# Mutating a minibinder against a HicB family antitoxin

The target is a type II toxin-antitoxin system HicB family antitoxin from Alphaproteobacteria.

Target sequence: MRETHYVYPAIFKRDSAGRIFVAFPDLPEALTDGATEAEAMSEAADCLSEALMNRILHDEAVPYPSAIGRRHRAVAPDPTVALKAALHRVAAERHVTAAEMARRLDIDHKDARRLLDPRHKSKLPRLAAALDALGCGVSVVVAERA

Starting binder sequence: ERERERERERGLQLFIPRRPDKSSVELLKEIIEIFKEVNPAFYERNKDELEEILKTGNFPFYFLFR

Predicted structure:
Amino acid sequence: MRETHYVYPAIFKRDSAGRIFVAFPDLPEALTDGATEAEAMSEAADCLSEALMNRILHDEAVPYPSAIGRRHRAVAPDPTVALKAALHRVAAERHVTAAEMARRLDIDHKDARRLLDPRHKSKLPRLAAALDALGCGVSVVVAERA
Amino acid sequence: ERERERERERGLQLFIPRRPDKSSVELLKEIIEIFKEVNPAFYERNKDELEEILKTGNFPFYFLFR
């Protein structure tokens, strides 16, 4: 059984001006910074989400997250974006078009395209149903920070 | 929306933090040093384009400043 946890490794580094740059080894195009570690983490999550959405928009490969190493901070994207990325990847792997998605879900073609469109604000149950139709279960893990 | 997705495969695209305290060239130089450390393969693949941008100061319109 294969599971994907959409949590990406990020490197946080202070620059010459004292701000904290954040870079993602899996998504080199995703760069941001913040004045504090808390701000940099918030900016990192937003930047990661935008980079994932941009890859989906341009029909580019969305990489699986690499392992979180000792020098990494773990960053999660917006949960809706994570599900959009998962749907994009599974649909591509299984050669499922928007038309085939529409047939499997008994929805019109326009609604299927919206599920696949990273700019459209799809509801979580609709994304989960689409993934289920492609043979993927979705579960939620809530981790309390100490 | 979808029409822009079908135009063609893009070249080098970056999300870059807005830094009003730095020139774009200064910022790109710092970013390049980060690429060399974080993702050297990405740097090697793109170094000619990155150097051309530094030399000319002509930043591609598809760089996304945040």
């Amino acid at each position: 059984m294969r599971e994907t946890h959409y949590v990406y490794p990020a490197i946080f580094k202070r620059d010459s001006a004292g701000r904290i740059f954040v870079a993602f080894p899996d998504l080199p195009e995703a760069l941001t910074d913040g004045a504090t570690e808390a701000e940099a983490m918030s900016e990192a999550a937003d930047c990661l989400s935008e980079a994932l959405m941009n890859r989906i928009l341009h029909d580019e490969a969305v990489p699986y997250p690499s392992a979180i190493g000792r020098r990494h901070r773990a960053v999660a994207p917006d949960p809706t974006v994570a599900l959009k990325a998962a749907l994009h990847r599974v649909a591509a792997e299984r050669h499922v078009t928007a038309a085939e998605m529409a047939r499997r879900l008994d929805i019109d073609h326009k609604d299927a395209r919206r599920l696949l469109d990273p700019r459209h604000k799809s509801k979580l149950p609709r994304l989960a149903a689409a993934l289920d139709a492609l043979g993927c279960g979705v579960s939620v893990v809530v981790a309390e920070r100490a | 929306e979808r029409e822009r997705e079908r135009e063609r495969e893009r070249g080098l695209q970056l999300f870059i933090p807005r830094r009003p305290d730095k020139s774009s060239v200064e910022l790109l130089k710092e970013i390049i040093e980060i690429f060399k450390e974080v993702n050297p393969a990405f740097y090697e693949r793109n170094k000619d384009e990155l150097e051309e941008i530094l030399k000319t100061g002509n930043f591609p319109f598809y760089f996304l400043f945040r």

However plausible they look, all the structures and binding effects here are computed predictions, not measurements.

## Glu1Ser

The binder's first residue, Glu1, has no lasting contact with the target. Glu1Ser is predicted to leave the binder about as sticky as the starting design, which remains the running best. Serine finds no partner either, so this charge probably matters little.

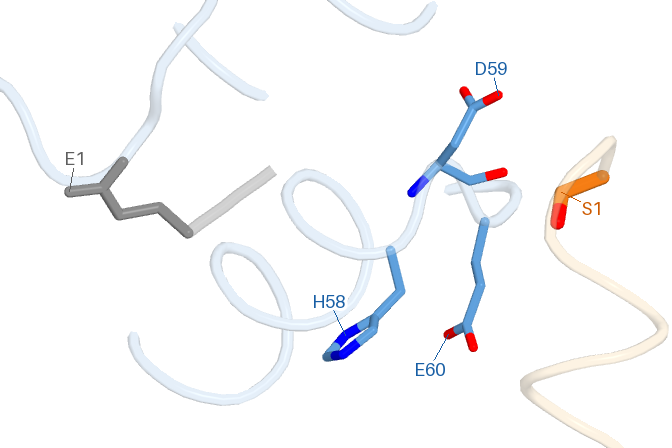
Glu1Ser near target His58, Asp59 and Glu60, with the old side chain gray, the new one orange and target residues blue. Throughout, dashed lines are the polar contacts of just the one model drawn; a bond that most other predictions lack is treated as absent in the text.

## Arg2Lys

Arg2, in the binder's first helix, also lacks a steady partner. With Arg2Lys, predicted binding holds about level, and the running best stands. Lysine keeps the positive charge and likewise stays out of the interface.

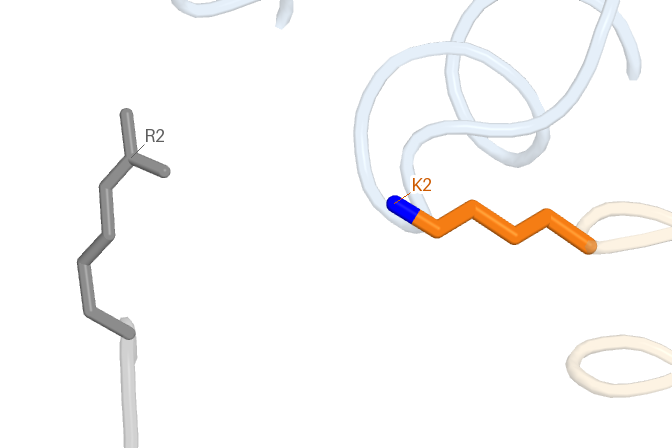
Arg2Lys, with no target residue close enough to draw.

## Phe15Leu, Ile34Met and Arg66Leu

Phe15, on the binder's first strand, forms backbone hydrogen bonds with target Glu29 and Leu31 and rests against target Cys47, Glu50, Ala51 and Asn54. Binder Ile34 touches target Phe21. Binder Arg66 hydrogen-bonds to target Thr32, touches Cys47 and forms salt bridges with Glu43 and Glu50.

For this variant, predicted affinity falls sharply, and no reliable complex emerges. Losing an aromatic ring or the charge pairing could each be costly, but the three mutations cannot be separated.

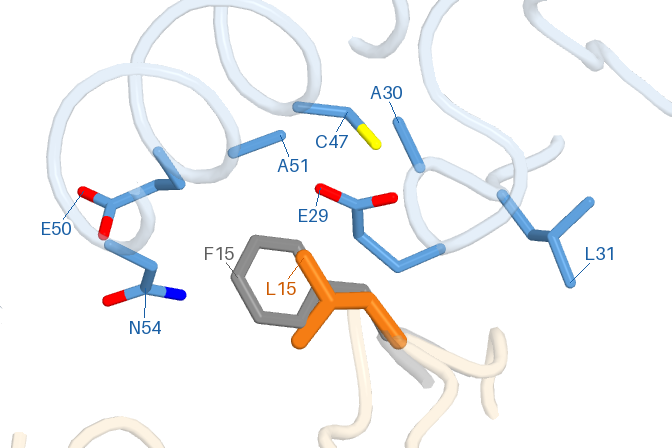
Phe15Leu among target Glu29, Leu31, Cys47, Glu50, Ala51 and Asn54.

## Glu1Ala, Arg10Gln and Glu37Pro

Binder Glu1 is free, while loop residue Arg10 lies against target His58 and hydrogen-bonds to it. Glu37, in the binder's second helix, forms a salt bridge with target Lys13.

These mutations render the binder far less sticky in the prediction, with its placement uncertain. Proline is a natural suspect, since it removes the charge and lacks the backbone NH that a helix uses for hydrogen bonding. Glutamine's shorter reach may also contribute.

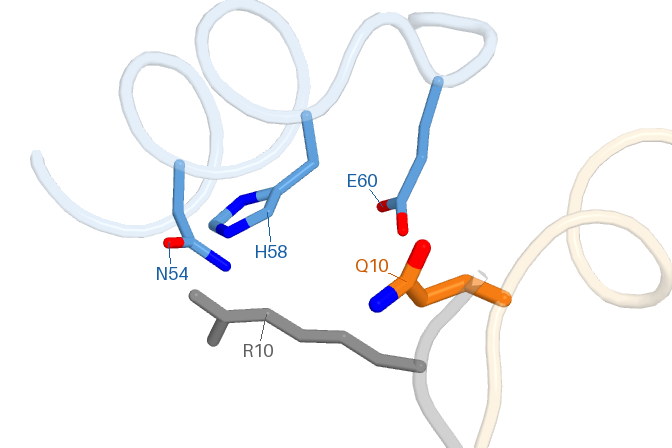
Arg10Gln, overlaid on the earlier pose, near target Asn54, His58 and Glu60.

## Pro17Arg, Arg19Lys and Phe42Leu

Binder Pro17 nestles among target Phe21, Leu31, Thr32 and Asp33. Binder Arg19 bridges to target Asp15 and Asp33 while lying against the target's own, like-charged Arg19. Phe42, in the binder's third helix, touches target Pro28.

Predicted binding deteriorates greatly versus the running best, and no dependable pose is found. A long, charged arginine may fit poorly in proline's compact, partly hydrophobic site, though either accompanying mutation could be responsible.

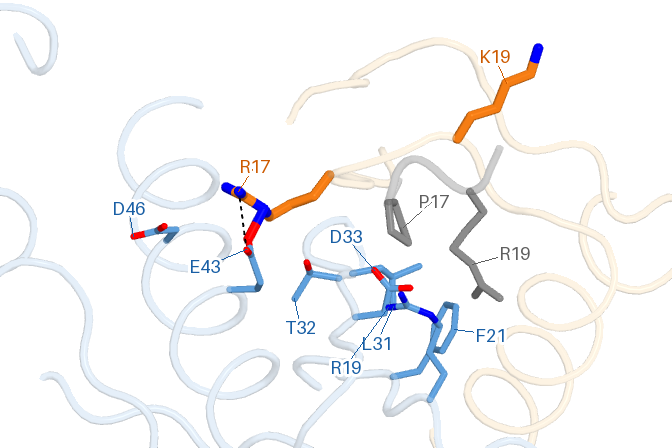
Pro17Arg and Arg19Lys near target Arg19, Phe21, Leu31, Thr32 and Asp33.

## Glu5Gln and Arg19Lys

Glu5, in the binder's first helix, has no steady target contact, whereas binder Arg19 pairs with target Asp15 and Asp33. For this variant, computed affinity drops steeply, and the docking becomes uncertain.

Arg19Lys is the likelier cause, although it is not isolated. Lysine keeps the charge, but arginine's broad guanidinium group can donate hydrogen bonds in more directions, which may matter between two aspartates.

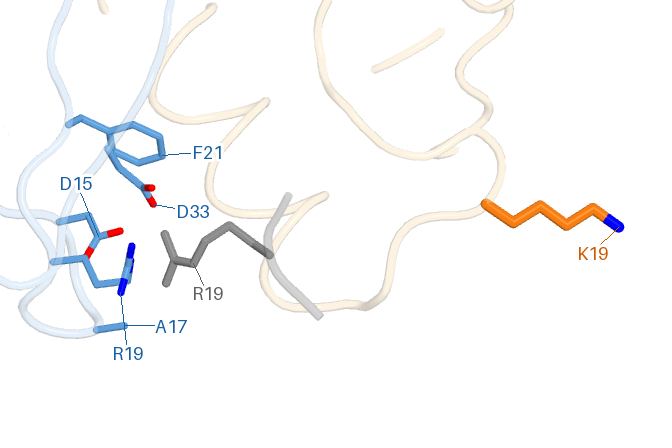
Arg19Lys, overlaid on the earlier pose, near target Asp15, Arg19, Phe21 and Asp33.

## Phe15Tyr and Glu37Pro

Binder Phe15 sets its ring against the target helix bearing Cys47 and Glu50, and binder Glu37 pairs with target Lys13. The two mutations are predicted to render the binder much less sticky, leaving no convincing arrangement.

Both variants containing Glu37Pro fare badly, consistent with a disrupted helix or a missed salt bridge. Tyrosine's added hydroxyl therefore cannot be judged separately.

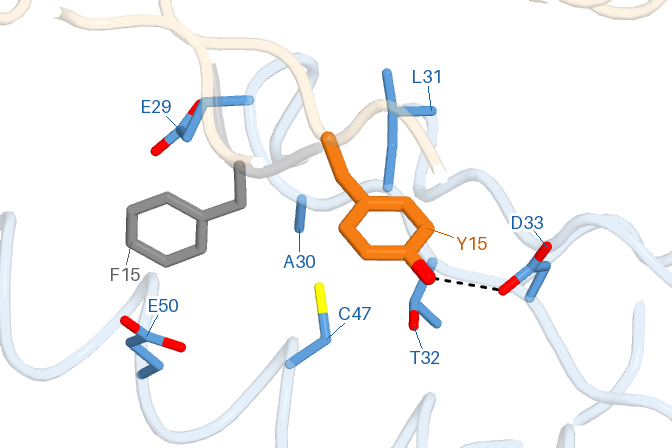
Phe15Tyr near target Glu29, Leu31, Thr32, Cys47 and Glu50.

## Gln13Phe, Ile16Phe and Thr56Asn

Binder loop residue Gln13 hydrogen-bonds to target Asn54, and Ile16, on the first strand, grazes target Leu31. Thr56, in the binder's third helix, has no steady partner. Predicted binding deteriorates versus the running best.

Binder Phe16 now lies against target Phe21, Leu31 and Thr32, but Phe13 only brushes target Glu29 and Asn54, and Asn56 stays free. Meanwhile, binder Phe15 loses target Cys47 and Glu50, and binder Pro17 loses target Leu31. The added bulk may displace its neighbors, and the missing hydrogen bond may add to the cost.

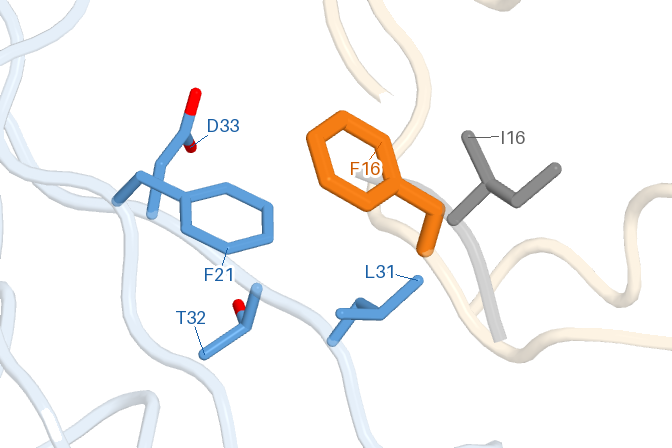
Ile16Phe beside target Phe21, Leu31, Thr32 and Asp33.

## Glu1Asp and Leu14Tyr

Binder Glu1 has no partner, and Leu14, on the first strand, leans on target Glu29. For this variant, predicted affinity declines, and the complex cannot be placed with confidence. Since position 1 tolerates serine, the larger tyrosine is the likelier cause, perhaps crowding the strand pairing.

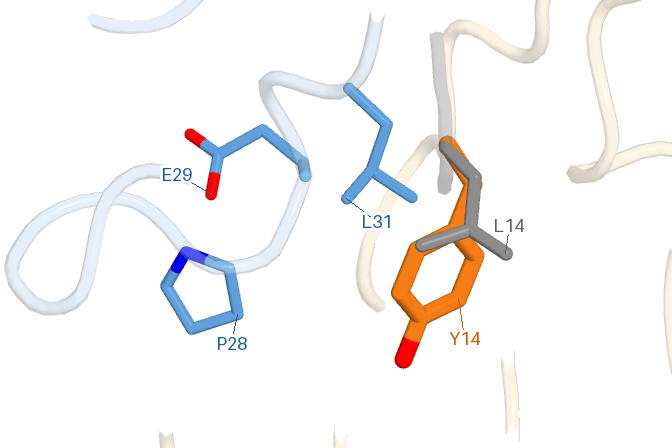
Leu14Tyr near target Pro28, Glu29 and Leu31.

## Asn39Ala and Ala41Asp

Asn39, in the loop after the binder's second helix, hydrogen-bonds to the backbone of target Pro25. Ala41, early in the third helix, has no steady target contact. Together the mutations render the binder stickier in the prediction, and this variant becomes the running best.

Binder Ala39 trades the hydrogen bond for contact with target Pro28, Asp41 stays free, and binder Phe15 loses target Cys47. A small nonpolar group may suit the proline ring, while aspartate may stabilize the start of its helix. Either could account for the gain.

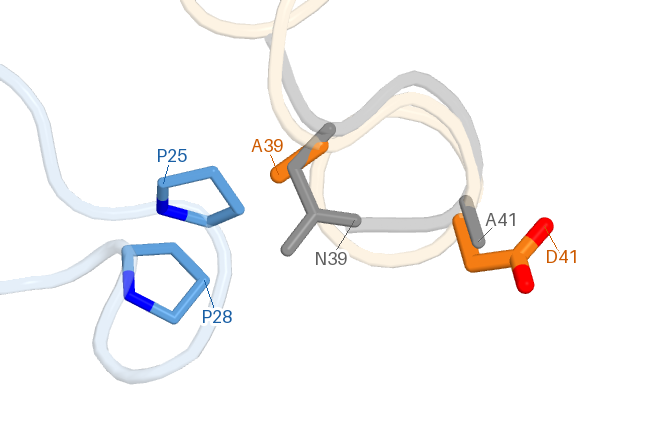
Asn39Ala and Ala41Asp near target Pro25 and Pro28.

## Phe35Leu

Phe35, in the binder's second helix, presses against target Pro28 and Leu31. With Phe35Leu, predicted binding improves over the running best, and the mutation is carried forward.

Leucine only skims those target residues. Binder Leu14 also loses target Glu29, while binder Pro17 loses its contact and Phe15 its backbone hydrogen bond with target Leu31. The contacts do not explain the gain, though a smaller hydrophobic side chain may let the helix settle more comfortably.

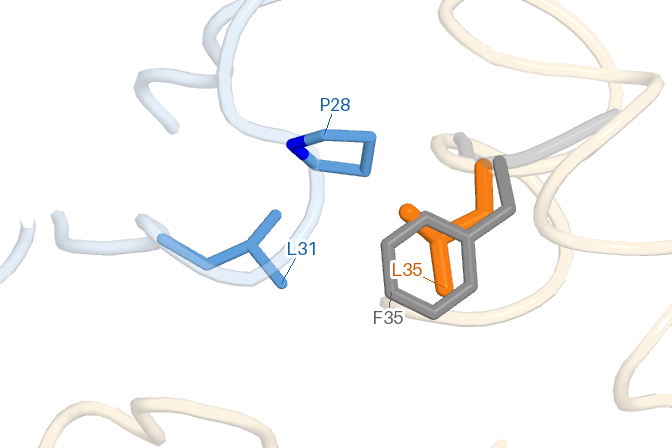
Phe35Leu beside target Pro28 and Leu31.

## Leu28Met, Phe63Ile and Leu64His

Binder Leu28, in the second helix, and Phe63, on the second strand, have no steady target contact, and binder Leu64 just grazes target Asn54. For this variant, predicted affinity improves, making it the new running best.

None of the new side chains holds onto the target. However, binder Arg10 gains a hydrogen bond to target Asn54, and Leu14 regains target Glu29. Binder Phe15 recovers its backbone bond to target Leu31 while losing Glu50 and Ala51. The benefit seems indirect, perhaps from repacking within the binder, and no single mutation can be credited.

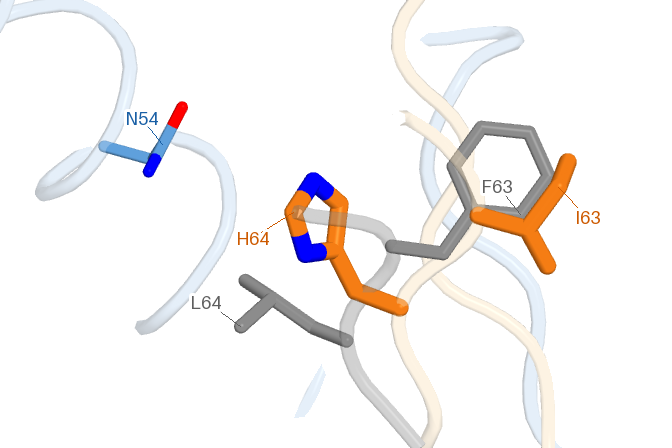
Leu64His and Phe63Ile, with target Asn54.

## Leu35Ala, Phe42Met and Arg66Asn

In the running best, binder Leu35 and Phe42 both touch target Pro28. Arg66, the binder's last residue, lies along target Thr32 and Cys47 and bridges to Glu43 and Glu50.

These mutations are predicted to render the binder far less sticky, with no trustworthy pose. They plausibly weaken two regions at once, thinning the cover over target Pro28 and leaving the target glutamates without their positive partner.

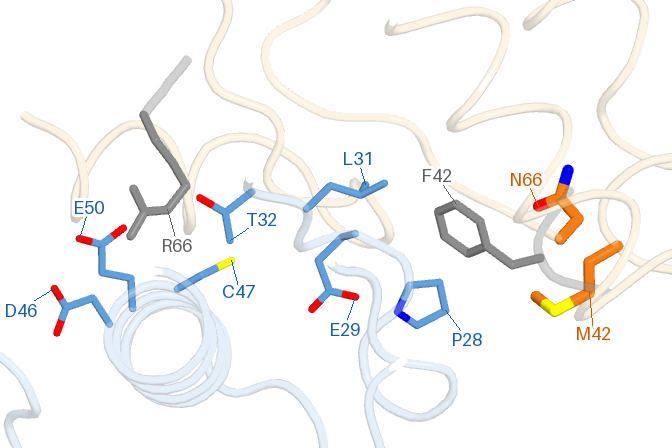
Arg66Asn and Phe42Met, overlaid on the earlier pose, near target Pro28, Thr32, Cys47 and Glu50.

## Leu27Ser

Leu27, in the binder's second helix, rests against target Phe21. With Leu27Ser, predicted binding deteriorates greatly versus the running best.

Serine makes no lasting target contact. Binder Ile16 gains target Leu31, but Arg10 loses its hydrogen bond to target Asn54 and its packing against His58, and binder Arg66 slips off target Thr32. A small polar side chain probably cannot cover the aromatic ring, and the disturbance seems to spread across the interface.

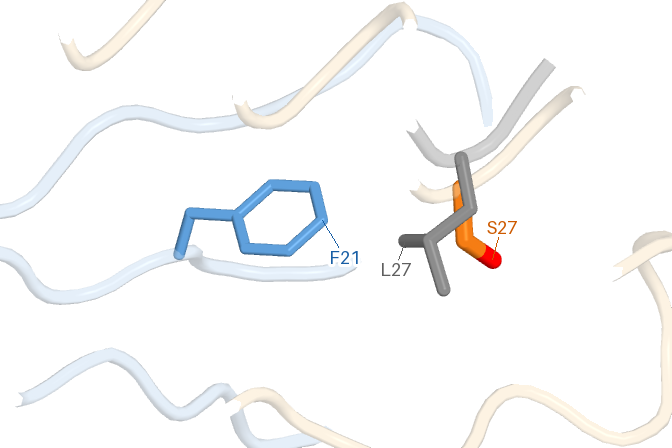
Leu27Ser beside target Phe21.

## Arg19Val, Lys22Leu and Leu35Phe

Binder Arg19 pairs with target Asp15 and Asp33, and Lys22, in the same loop, brushes target Asp15, Ser16 and Ala17. Binder Leu35 touches target Pro28.

For this variant, predicted affinity falls heavily, and no binding mode is well supported. Removing two positive charges beside an acidic patch is a likely cause, though the returning phenylalanine may share the blame.

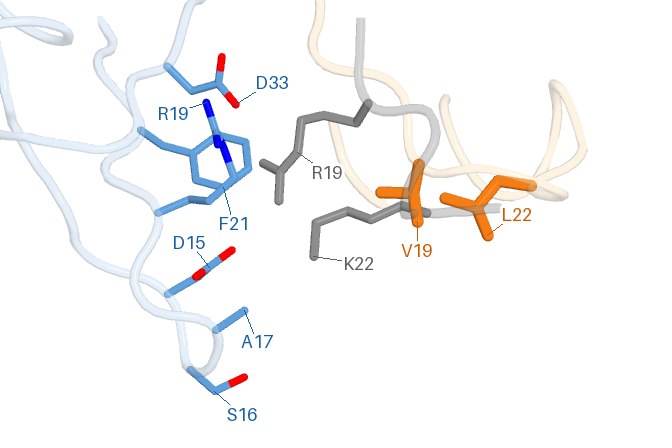
Arg19Val and Lys22Leu near target Asp15, Ser16, Ala17 and Asp33.

## Glu30Ala

Glu30, in the binder's second helix, touches target Phe21 and sits near the like-charged target Asp15. Glu30Ala renders the binder much less sticky in the prediction, and its position becomes uncertain.

Any relief from charge repulsion is apparently outweighed. Glutamate's longer side chain may help cover target Phe21, or its charge may support the binder's own fold.

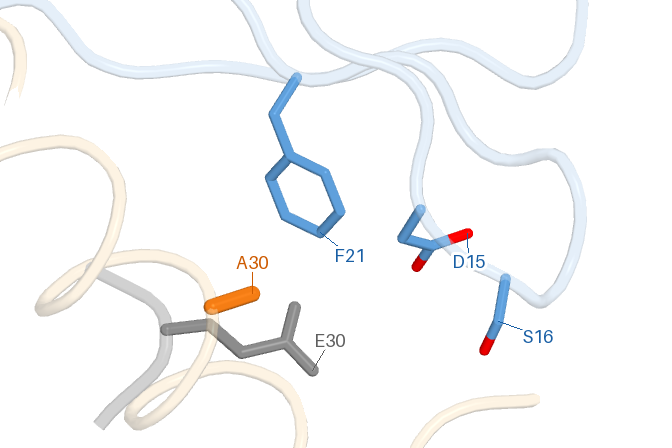
Glu30Ala near target Asp15, Ser16 and Phe21.

## Gln13Arg and Glu30Asn

Binder Gln13 now only grazes target Glu29, while binder Glu30 lies against target Phe21. Predicted binding deteriorates sharply versus the running best, without a credible docked structure.

Asparagine, like alanine, is shorter than glutamate and uncharged, so the same explanations could apply. The effect of Gln13Arg cannot be separated out.

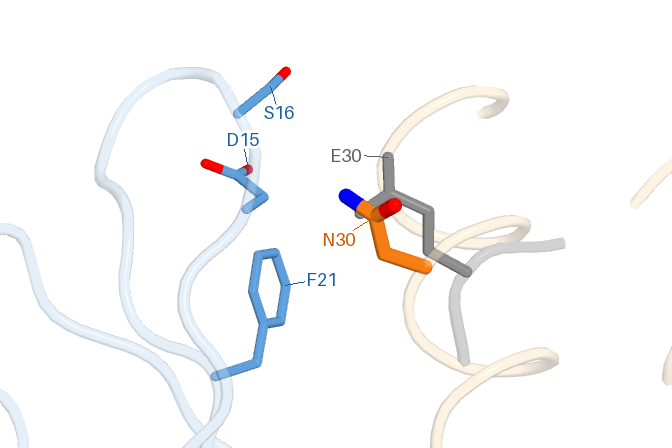
Glu30Asn near target Asp15, Ser16 and Phe21.

## Glu30Gly, Val38Leu and Phe42Leu

Binder Glu30 touches target Phe21, and binder Phe42 touches target Pro28. Val38, late in the binder's second helix, fits among target Ile11, Ala23 and Pro25.

For this variant, computed affinity drops a long way, and the pose is unresolved. Glycine removes the side chain at a position already shown to be sensitive, which may suffice. Leucine could also overfill valine's site or cover target Pro28 less well than phenylalanine.

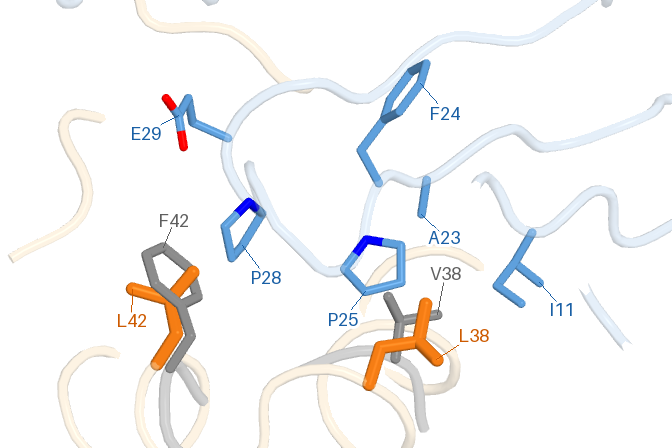
Val38Leu and Phe42Leu near target Ile11, Ala23, Pro25 and Pro28.

## Leu35Phe

Binder Leu35 touches target Pro28, and this mutation restores the starting residue on its own. Leu35Phe is predicted to render the binder less sticky, so leucine stays.

Phenylalanine reaches target Leu31 as well as Pro28, yet the extra contact brings no advantage. Swaps in both directions now favor leucine, suggesting that fit matters more here than size.

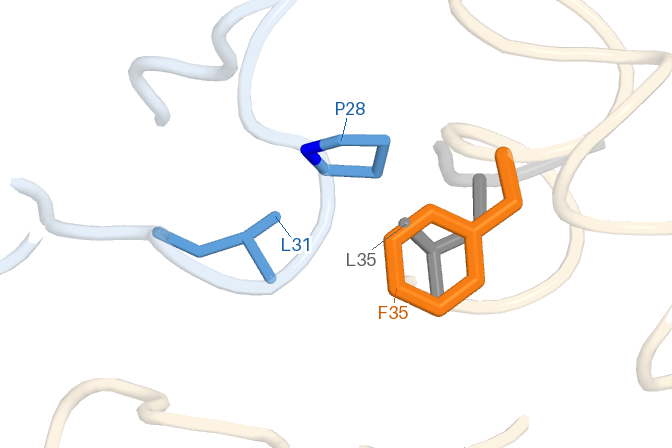
Leu35Phe beside target Pro28 and Leu31.

## The overall best design

The best design carries Leu28Met, Phe35Leu, Asn39Ala, Ala41Asp, Phe63Ile and Leu64His. It is predicted to bind far better than the start, with a confidently modelled interface.

Final binder sequence: ERERERERERGLQLFIPRRPDKSSVELMKEIIEILKEVAPDFYERNKDELEEILKTGNFPFYIHFR

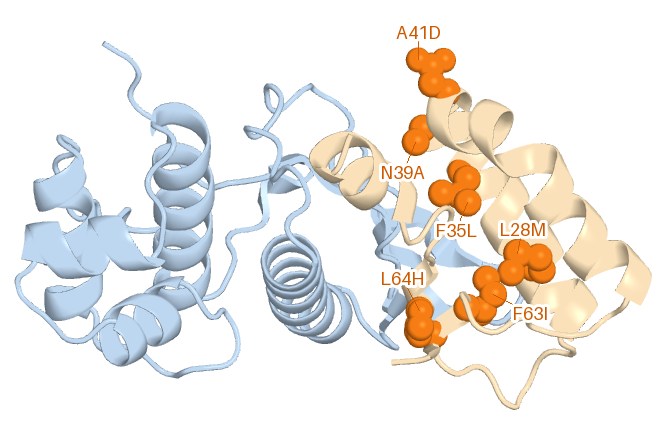
The final complex, with the target pale blue, the binder pale orange and side chains that differ from the start shown as orange spheres.

## What this target wants from a binder

The predictions favor a binder strand that pairs, through Phe15, with the backbone of target Glu29 and Leu31, alongside a well-fitted hydrophobic surface. Binder Pro17, Leu27, Glu30 and Ile34 cover target Phe21, and Ile31 meets target Leu31. Binder Val38 sits among target Ile11, Ala23 and Pro25, while Leu35, Ala39 and Phe42 surround target Pro28. Single mutations give the clearest preferences: leucine over serine at 27, glutamate over alanine at 30, and leucine over phenylalanine at 35.

Around this surface, the predictions favor keeping long, charged side chains, although the evidence comes from combined mutations. Binder Arg19 serves target Asp15 and Asp33, and Arg66 serves target Glu43 and Glu50. Binder Arg10 reaches target Asn54, His58 and Glu60, and Glu37 pairs with target Lys13.

The same predictions argue against shortening binder residues 27 or 30 and, more tentatively, against replacing those arginines, putting proline in the second helix or adding aromatic bulk around the first strand. The binder's first two positions appear tolerant, while mutations with no steady target contact elsewhere may still reshape the interface.